Scientist: The site centers on a proline whose ring sits exposed on a helix near the end of the target, a LysR substrate-binding domain-containing protein from an unclassified Mesorhizobium.

The target is: MRGPAENVDLATRFLADDDTHYHHWPFCPEIIVPVCSPSYLSTHGQLVHAGNGEGHVLLHLTDAEQQWQDAWGSVADRKTSRAKWLEFSDYAVVLQGAMNGQGVALGWLSNVSTALLQGTLVRASDRQINTGRTHQLVAPPSRPLRPIVSDIAAWMIAEMQAELERLHPLLGPDTL

Our starting nanobody, numbered sequentially rather than by an antibody scheme, is: EVQLVESGGGLVQAGGSLRLSCVASGITLDDYALAWYRQPPGNERDWVATIHYSLKLYADSVKGRFTVSRDNAKNTLYLQMNSLEPEDTATYYCWDHRRDIWGQGTLVTVSS

Predicted structure:
Amino acid sequence: MRGPAENVDLATRFLADDDTHYHHWPFCPEIIVPVCSPSYLSTHGQLVHAGNGEGHVLLHLTDAEQQWQDAWGSVADRKTSRAKWLEFSDYAVVLQGAMNGQGVALGWLSNVSTALLQGTLVRASDRQINTGRTHQLVAPPSRPLRPIVSDIAAWMIAEMQAELERLHPLLGPDTL
Amino acid sequence: EVQLVESGGGLVQAGGSLRLSCVASGITLDDYALAWYRQPPGNERDWVATIHYSLKLYADSVKGRFTVSRDNAKNTLYLQMNSLEPEDTATYYCWDHRRDIWGQGTLVTVSS
Repeated sequence: MRGPAENVDLATRFLADDDTHYHHWPFCPEIIVPVCSPSYLSTHGQLVHAGNGEGHVLLHLTDAEQQWQDAWGSVADRKTSRAKWLEFSDYAVVLQGAMNGQGVALGWLSNVSTALLQGTLVRASDRQINTGRTHQLVAPPSRPLRPIVSDIAAWMIAEMQAELERLHPLLGPDTL
Repeated sequence: EVQLVESGGGLVQAGGSLRLSCVASGITLDDYALAWYRQPPGNERDWVATIHYSLKLYADSVKGRFTVSRDNAKNTLYLQMNSLEPEDTATYYCWDHRRDIWGQGTLVTVSS
């Protein structure tokens, strides 16, 4: 078995308009969903967009609190907000905190789709943000696109599309 | 053995109201997602409304006119339809998202 032939080296990212160097495929729309555990939702209620965040804990990545301010205005506004904040150094830990009932996290759909379908995460609000960007599945430009990489990319895209179809009734009409 | 059964459909004049029911048997409904879909004659099924825990979501075409609710004690999902329009004419189905189980449908006809 040859080591380089086994390395698929696929990733998801946003591409600039003029970035034509990667092999790339549209993968998942950028939709930001406030998520929490079912038990957290039962105990704390929904995160109200026009509210002040009282009774809620907002989970965020270090140096990324601006994402909450950009997405959720008054709840995240330090002048008027009564929400508590928990900071984590790794996004996977942020999501695990939400699954453990520690608070509400901002979930990018490509990262939380399976948890939403399984019910380990639920939407914390009836509002979500569609940024208009699309995550791309990319392969490195420095290597010719091998058939195995193309086949795996197609498989990942089909799986994501199937998940998005199942998510439609959980996300609503303005999302997909 | 597990079934969802819709009822409450019928003929109604534009501007009228109907309340649809979907009764589950063979399972006990919980707070997980239940949805209403509708299929207009000769068309594909369209999503109408979802209830998932305390969250209620609606298609734009029915928002403000339709209300989804559930009564776990009666093992029943409801759709209250007000201000009905001829475009609301369809067979209405309930759907259990987690189990991927559909009801058989109830016909709603809205006459002008």

Colleague: That proline is target P169, and the binder's W47, T50 and W95 lie against it. All structures and outcomes here are computed, not measured, by comparing predicted interfaces. Each mutant is judged against the incumbent, the best design so far.

Scientist: Tell me plainly whether Y32N with L57Y helps or harms binding.

Colleague: It is predicted to harm. In CDR1, Y32 hydrogen-bonds to the backbone of target L116 and L117, whereas asparagine makes no lasting contact. In CDR2, tyrosine at 57 keeps target D126 and gains R123, but leaves L170 and L171. Either loss could matter.

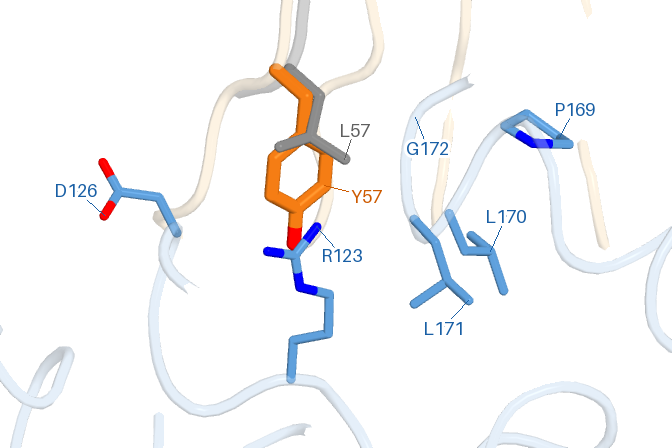
L57Y near target R123, D126 and L170, with the old side chain gray, the new one orange and target residues blue. Here and below, any dashes link polar atoms that lie close in one sampled model; some don't hold up in repeat predictions, and the text doesn't count them.

Scientist: What is the net effect of L57Y with R98K?

Colleague: A large predicted loss. L57 lies against target D126, L170 and L171, while R98 in CDR3 only grazes target R166. The mutant has no reliable placement, so its contacts cannot tell us why.

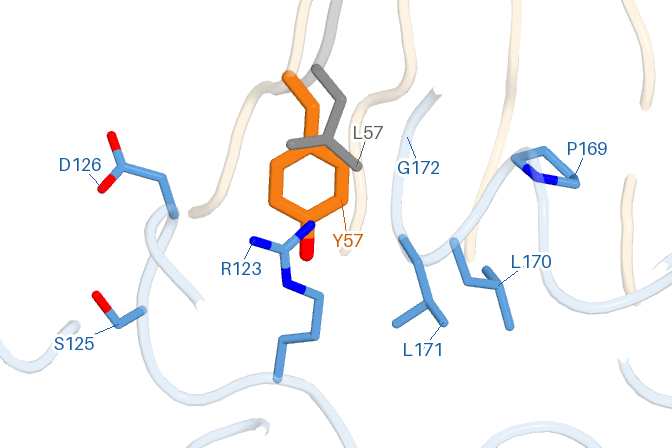
L57Y with target R123, D126, L170 and L171.

Scientist: I wonder whether Y32N with H52Q makes a weaker binder.

Colleague: Not weaker; stronger, by prediction, and it becomes the incumbent. Position 32 again gives up its contacts. In CDR2, H52 touches target L170, while the more flexible glutamine reaches V122, and binder L57 picks up target R123. That may outweigh the loss, though neither substitution is tested alone.

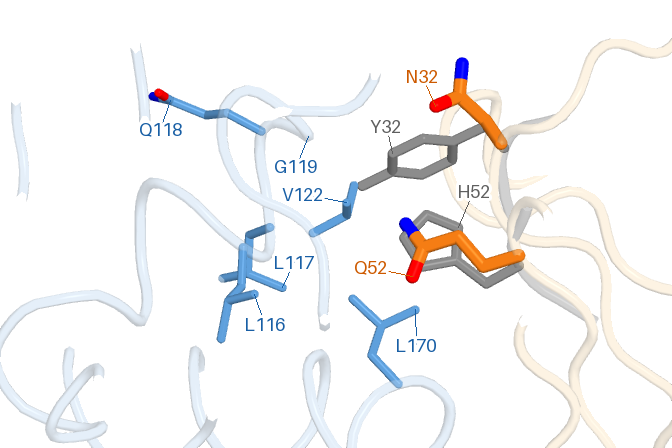
Y32N and H52Q with target L116, L117, V122 and L170.

Scientist: How do T50S and Y53E together affect the favorability of binding?

Colleague: It falls sharply in the prediction, with no dependable pose. In CDR2, T50 rests on target P169 and hydrogen-bonds to its backbone, while Y53 covers target P38, L41 and V122. Losing a methyl group or putting charge on that hydrophobic patch could each be costly.

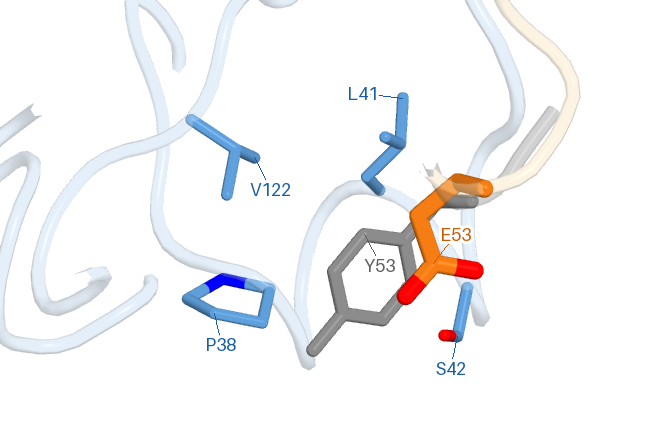
Y53E with target P38, L41 and V122.

Scientist: Do S54P and L55Y help or harm?

Colleague: They are expected to harm badly. The S54 backbone hydrogen-bonds to target Q46, and L55 lies along target R123, S125 and D126. Proline restricts the backbone and tyrosine adds bulk, so either might disrupt CDR2, but the mutant's pose is too uncertain to say.

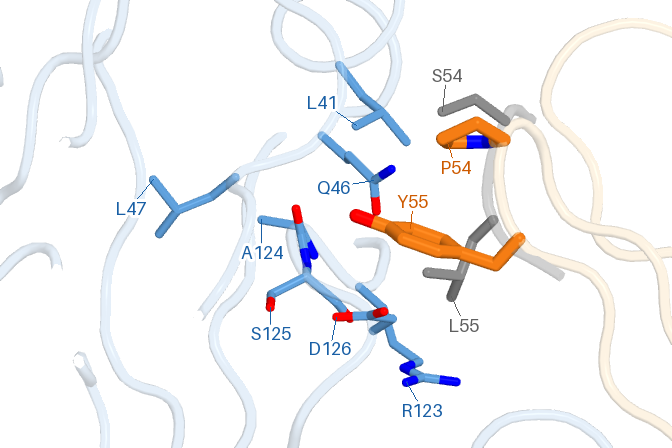
S54P and L55Y with target Q46, R123, S125 and D126.

Scientist: What is the net result of A33S with Y53F?

Colleague: A large computed loss. Position 33 in CDR1 just brushes target L170 either way. Phenylalanine at 53 keeps target L41 but trades P38 and V122 for G45. The binder shifts, losing its T50 packing on target P169 and its S54 bond to Q46. The tyrosine hydroxyl may help position the ring, but A33S could also be responsible.

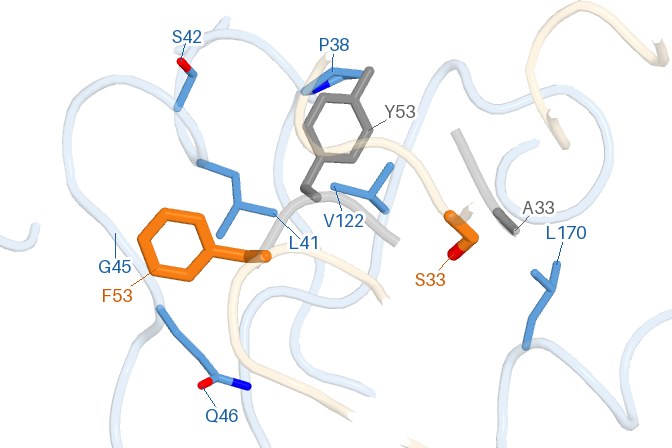
A33S and Y53F with target P38, L41, G45, V122 and L170.

Scientist: Might L57Y on its own weaken binding?

Colleague: Yes, it is predicted to be much weaker. Leucine spans target R123, D126, L170 and L171; tyrosine keeps only R123 and L170. Binder S54 loses its bond to target Q46, and binder D60 comes near the like-charged target D174. The larger ring seems to fit poorly between loop and helix.

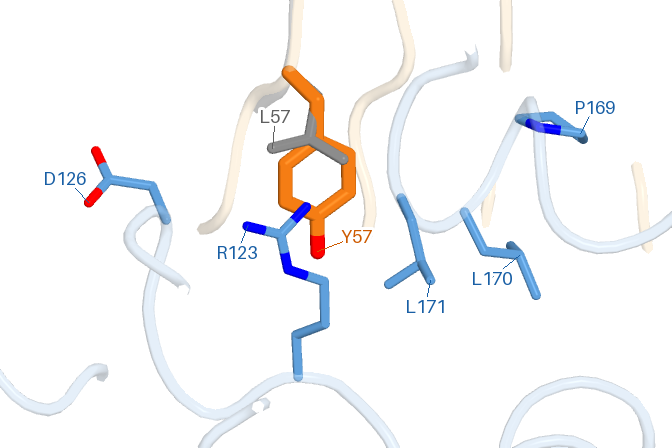
L57Y with target R123, D126, L170 and L171.

Scientist: What does T50Y do to the favorability of binding?

Colleague: It drops steeply in the model, and no convincing pose remains. Threonine supplies both packing and a backbone hydrogen bond at target P169, in a space probably too tight for tyrosine.

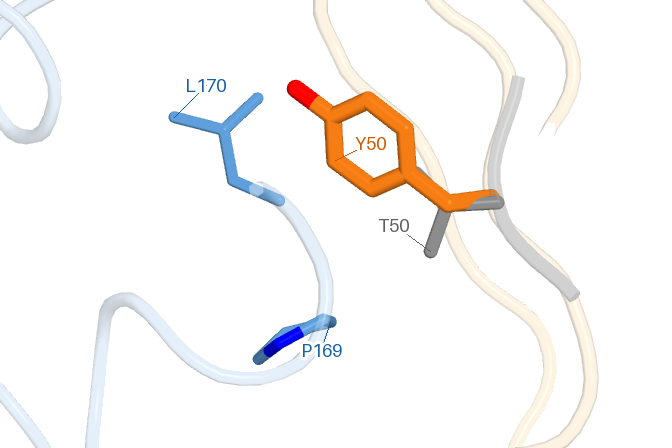
T50Y with target P169 and L170.

Scientist: Plainly, does H97R help or harm?

Colleague: It harms greatly, by prediction. In CDR3, H97 sits against target L117 and L170. Arginine keeps both and adds a hydrogen bond to the L117 backbone, while binder Q52 loses target V122. The contacts hardly explain so large a drop; perhaps positive charge sits badly between leucines and near target R166.

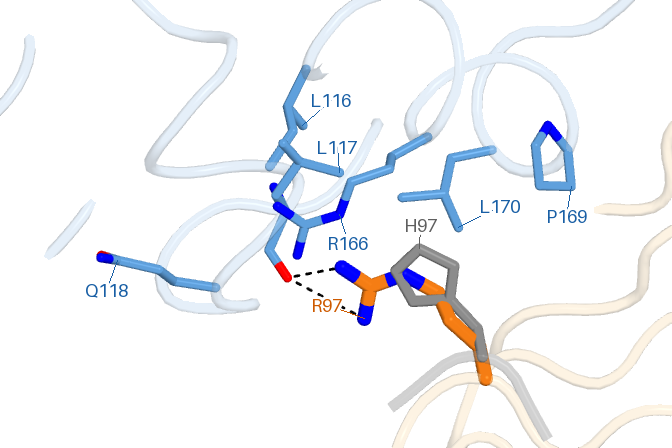
H97R with target L117, R166 and L170.

Scientist: And the net effect of H97Y?

Colleague: A predicted gain, giving a new incumbent. Tyrosine leaves target L117 to lie against P169 and L170, and its backbone hydrogen-bonds to target R166. Binder A35 and framework Y37 also close on P169, with Y37 hydrogen-bonding to target H168. A broad, uncharged ring seems to suit this nonpolar face of the helix.

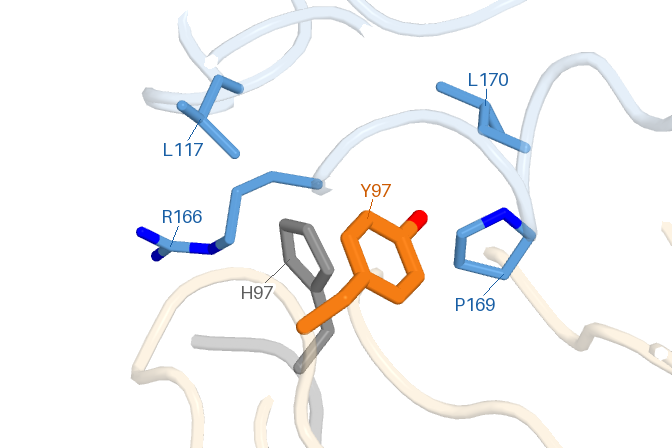
H97Y with target L117, R166, P169 and L170.

Scientist: Could you tell me whether T50I with R99D weakens binding?

Colleague: It does, in the prediction. Isoleucine lacks threonine's hydroxyl, so the bond to target P169 goes and only glancing contact remains. In CDR3, R99 skims target R166, while aspartate holds nothing. Binder A35 and Y37 also leave the helix. I suspect position 50, but the pair cannot be separated.

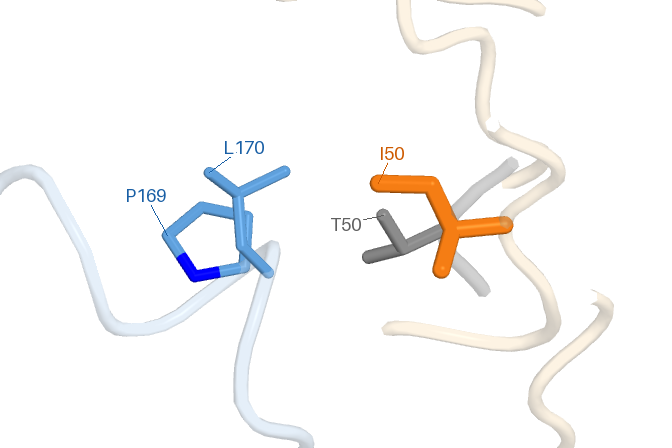
T50I with target P169 and L170.

Scientist: With Y97 in place, how does L57Y affect favorability?

Colleague: It goes far down, as computed. Tyrosine gains target L171 and a hydrogen bond to the L170 backbone, but loses D126. Binder A35 and Y37 come off target P169, and binder D60 again approaches target D174. The new bond apparently cannot repay a poorer fit elsewhere.

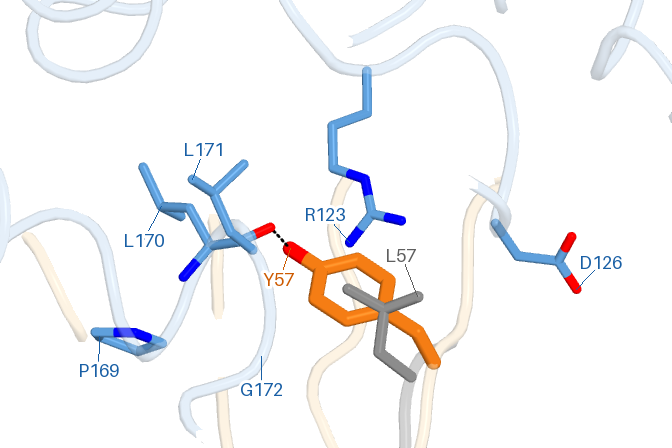
L57Y with target R123, D126, L170 and L171.

Scientist: Does T28I with L57Y help or harm?

Colleague: It is expected to harm severely. Position 28 in CDR1 has no stable contact before or after. Y57 again swaps target D126 for the L170 backbone bond, and binder A35 and Y37 lose their hold. This resembles L57Y alone, so the tyrosine is the likely cause.

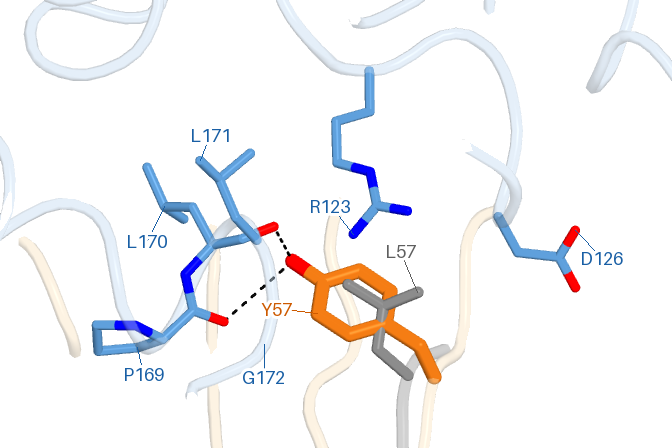
L57Y with target R123, D126, P169 and L170.

Scientist: What is the net effect of R98K alone?

Colleague: A predicted loss. In this incumbent, R98 lies on target L117 and hydrogen-bonds to the backbones of L117 and Q118, while its own backbone bonds to target R166. Lysine keeps none of this, and the binder's A35 and Y37 contacts go too. Charge alone seems insufficient; arginine's branched tip can donate hydrogen bonds across a wider span.

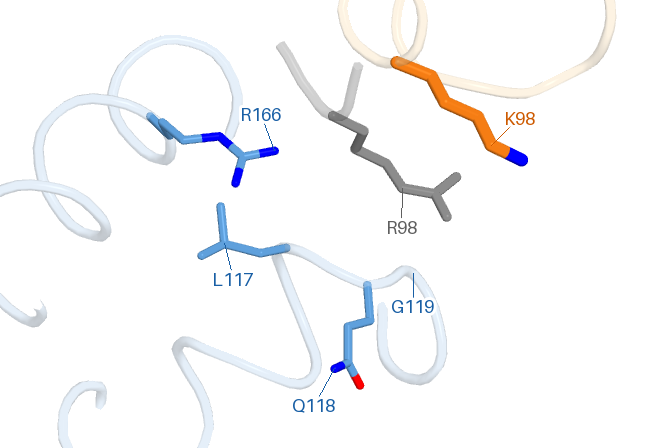
R98K with target L117, Q118 and R166.

Scientist: I wonder whether K56T makes it weaker.

Colleague: Not weaker, just about equivalent in the prediction, so the incumbent stays. Neither side chain at this CDR2 position engages the target. Binder W47 loses target H168 and binder S54 loses Q46, at no evident cost.

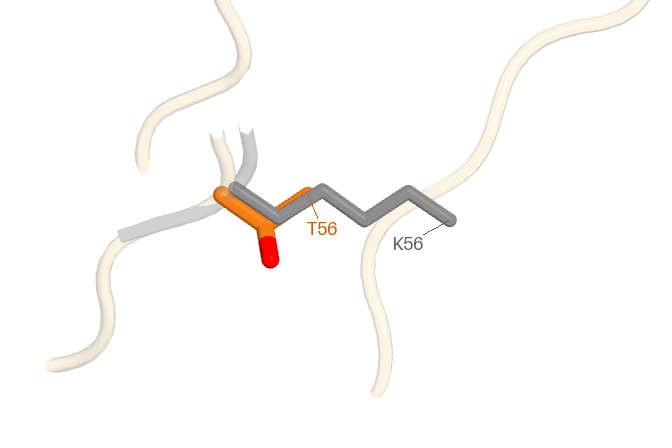
K56T, with no target residue close enough to draw.

Scientist: Which design comes out best overall?

Colleague: The one carrying Y32N, H52Q and H97Y. It is predicted to bind far better than the start, though confidence in its interface is only moderate.

Its sequence is: EVQLVESGGGLVQAGGSLRLSCVASGITLDDNALAWYRQPPGNERDWVATIQYSLKLYADSVKGRFTVSRDNAKNTLYLQMNSLEPEDTATYYCWDYRRDIWGQGTLVTVSS

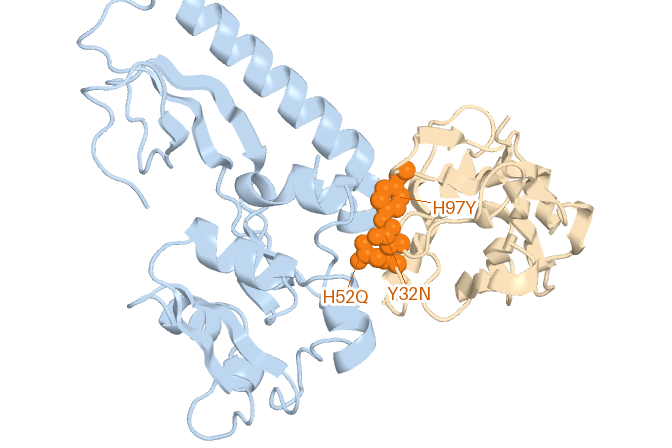
The final complex, with the target pale blue, the binder pale orange and side chains that differ from the start as orange spheres.

Scientist: So what does this target want from a binder?

Colleague: The predictions favor enclosing target P169 with the binder's A35 and aromatic Y37, W47, W95 and Y97, plus a small, hydrogen-bonding threonine at 50. They favor arginine at binder 98 for the backbone of target L117 and Q118, and leucine at 57 to bridge target R123, D126 and L170. With less certainty, since these change only in pairs, they favor binder Q52 near target V122, Y53 on the P38, L41 and V122 patch, and keeping S54 and L55. The binder's Y32 contacts appear dispensable alongside Q52, and position 56 tolerates threonine. They disfavor tyrosine at 50 or 57, arginine at 97 and lysine at 98, and an added hydrogen bond is no guarantee of a gain when surrounding contacts are lost.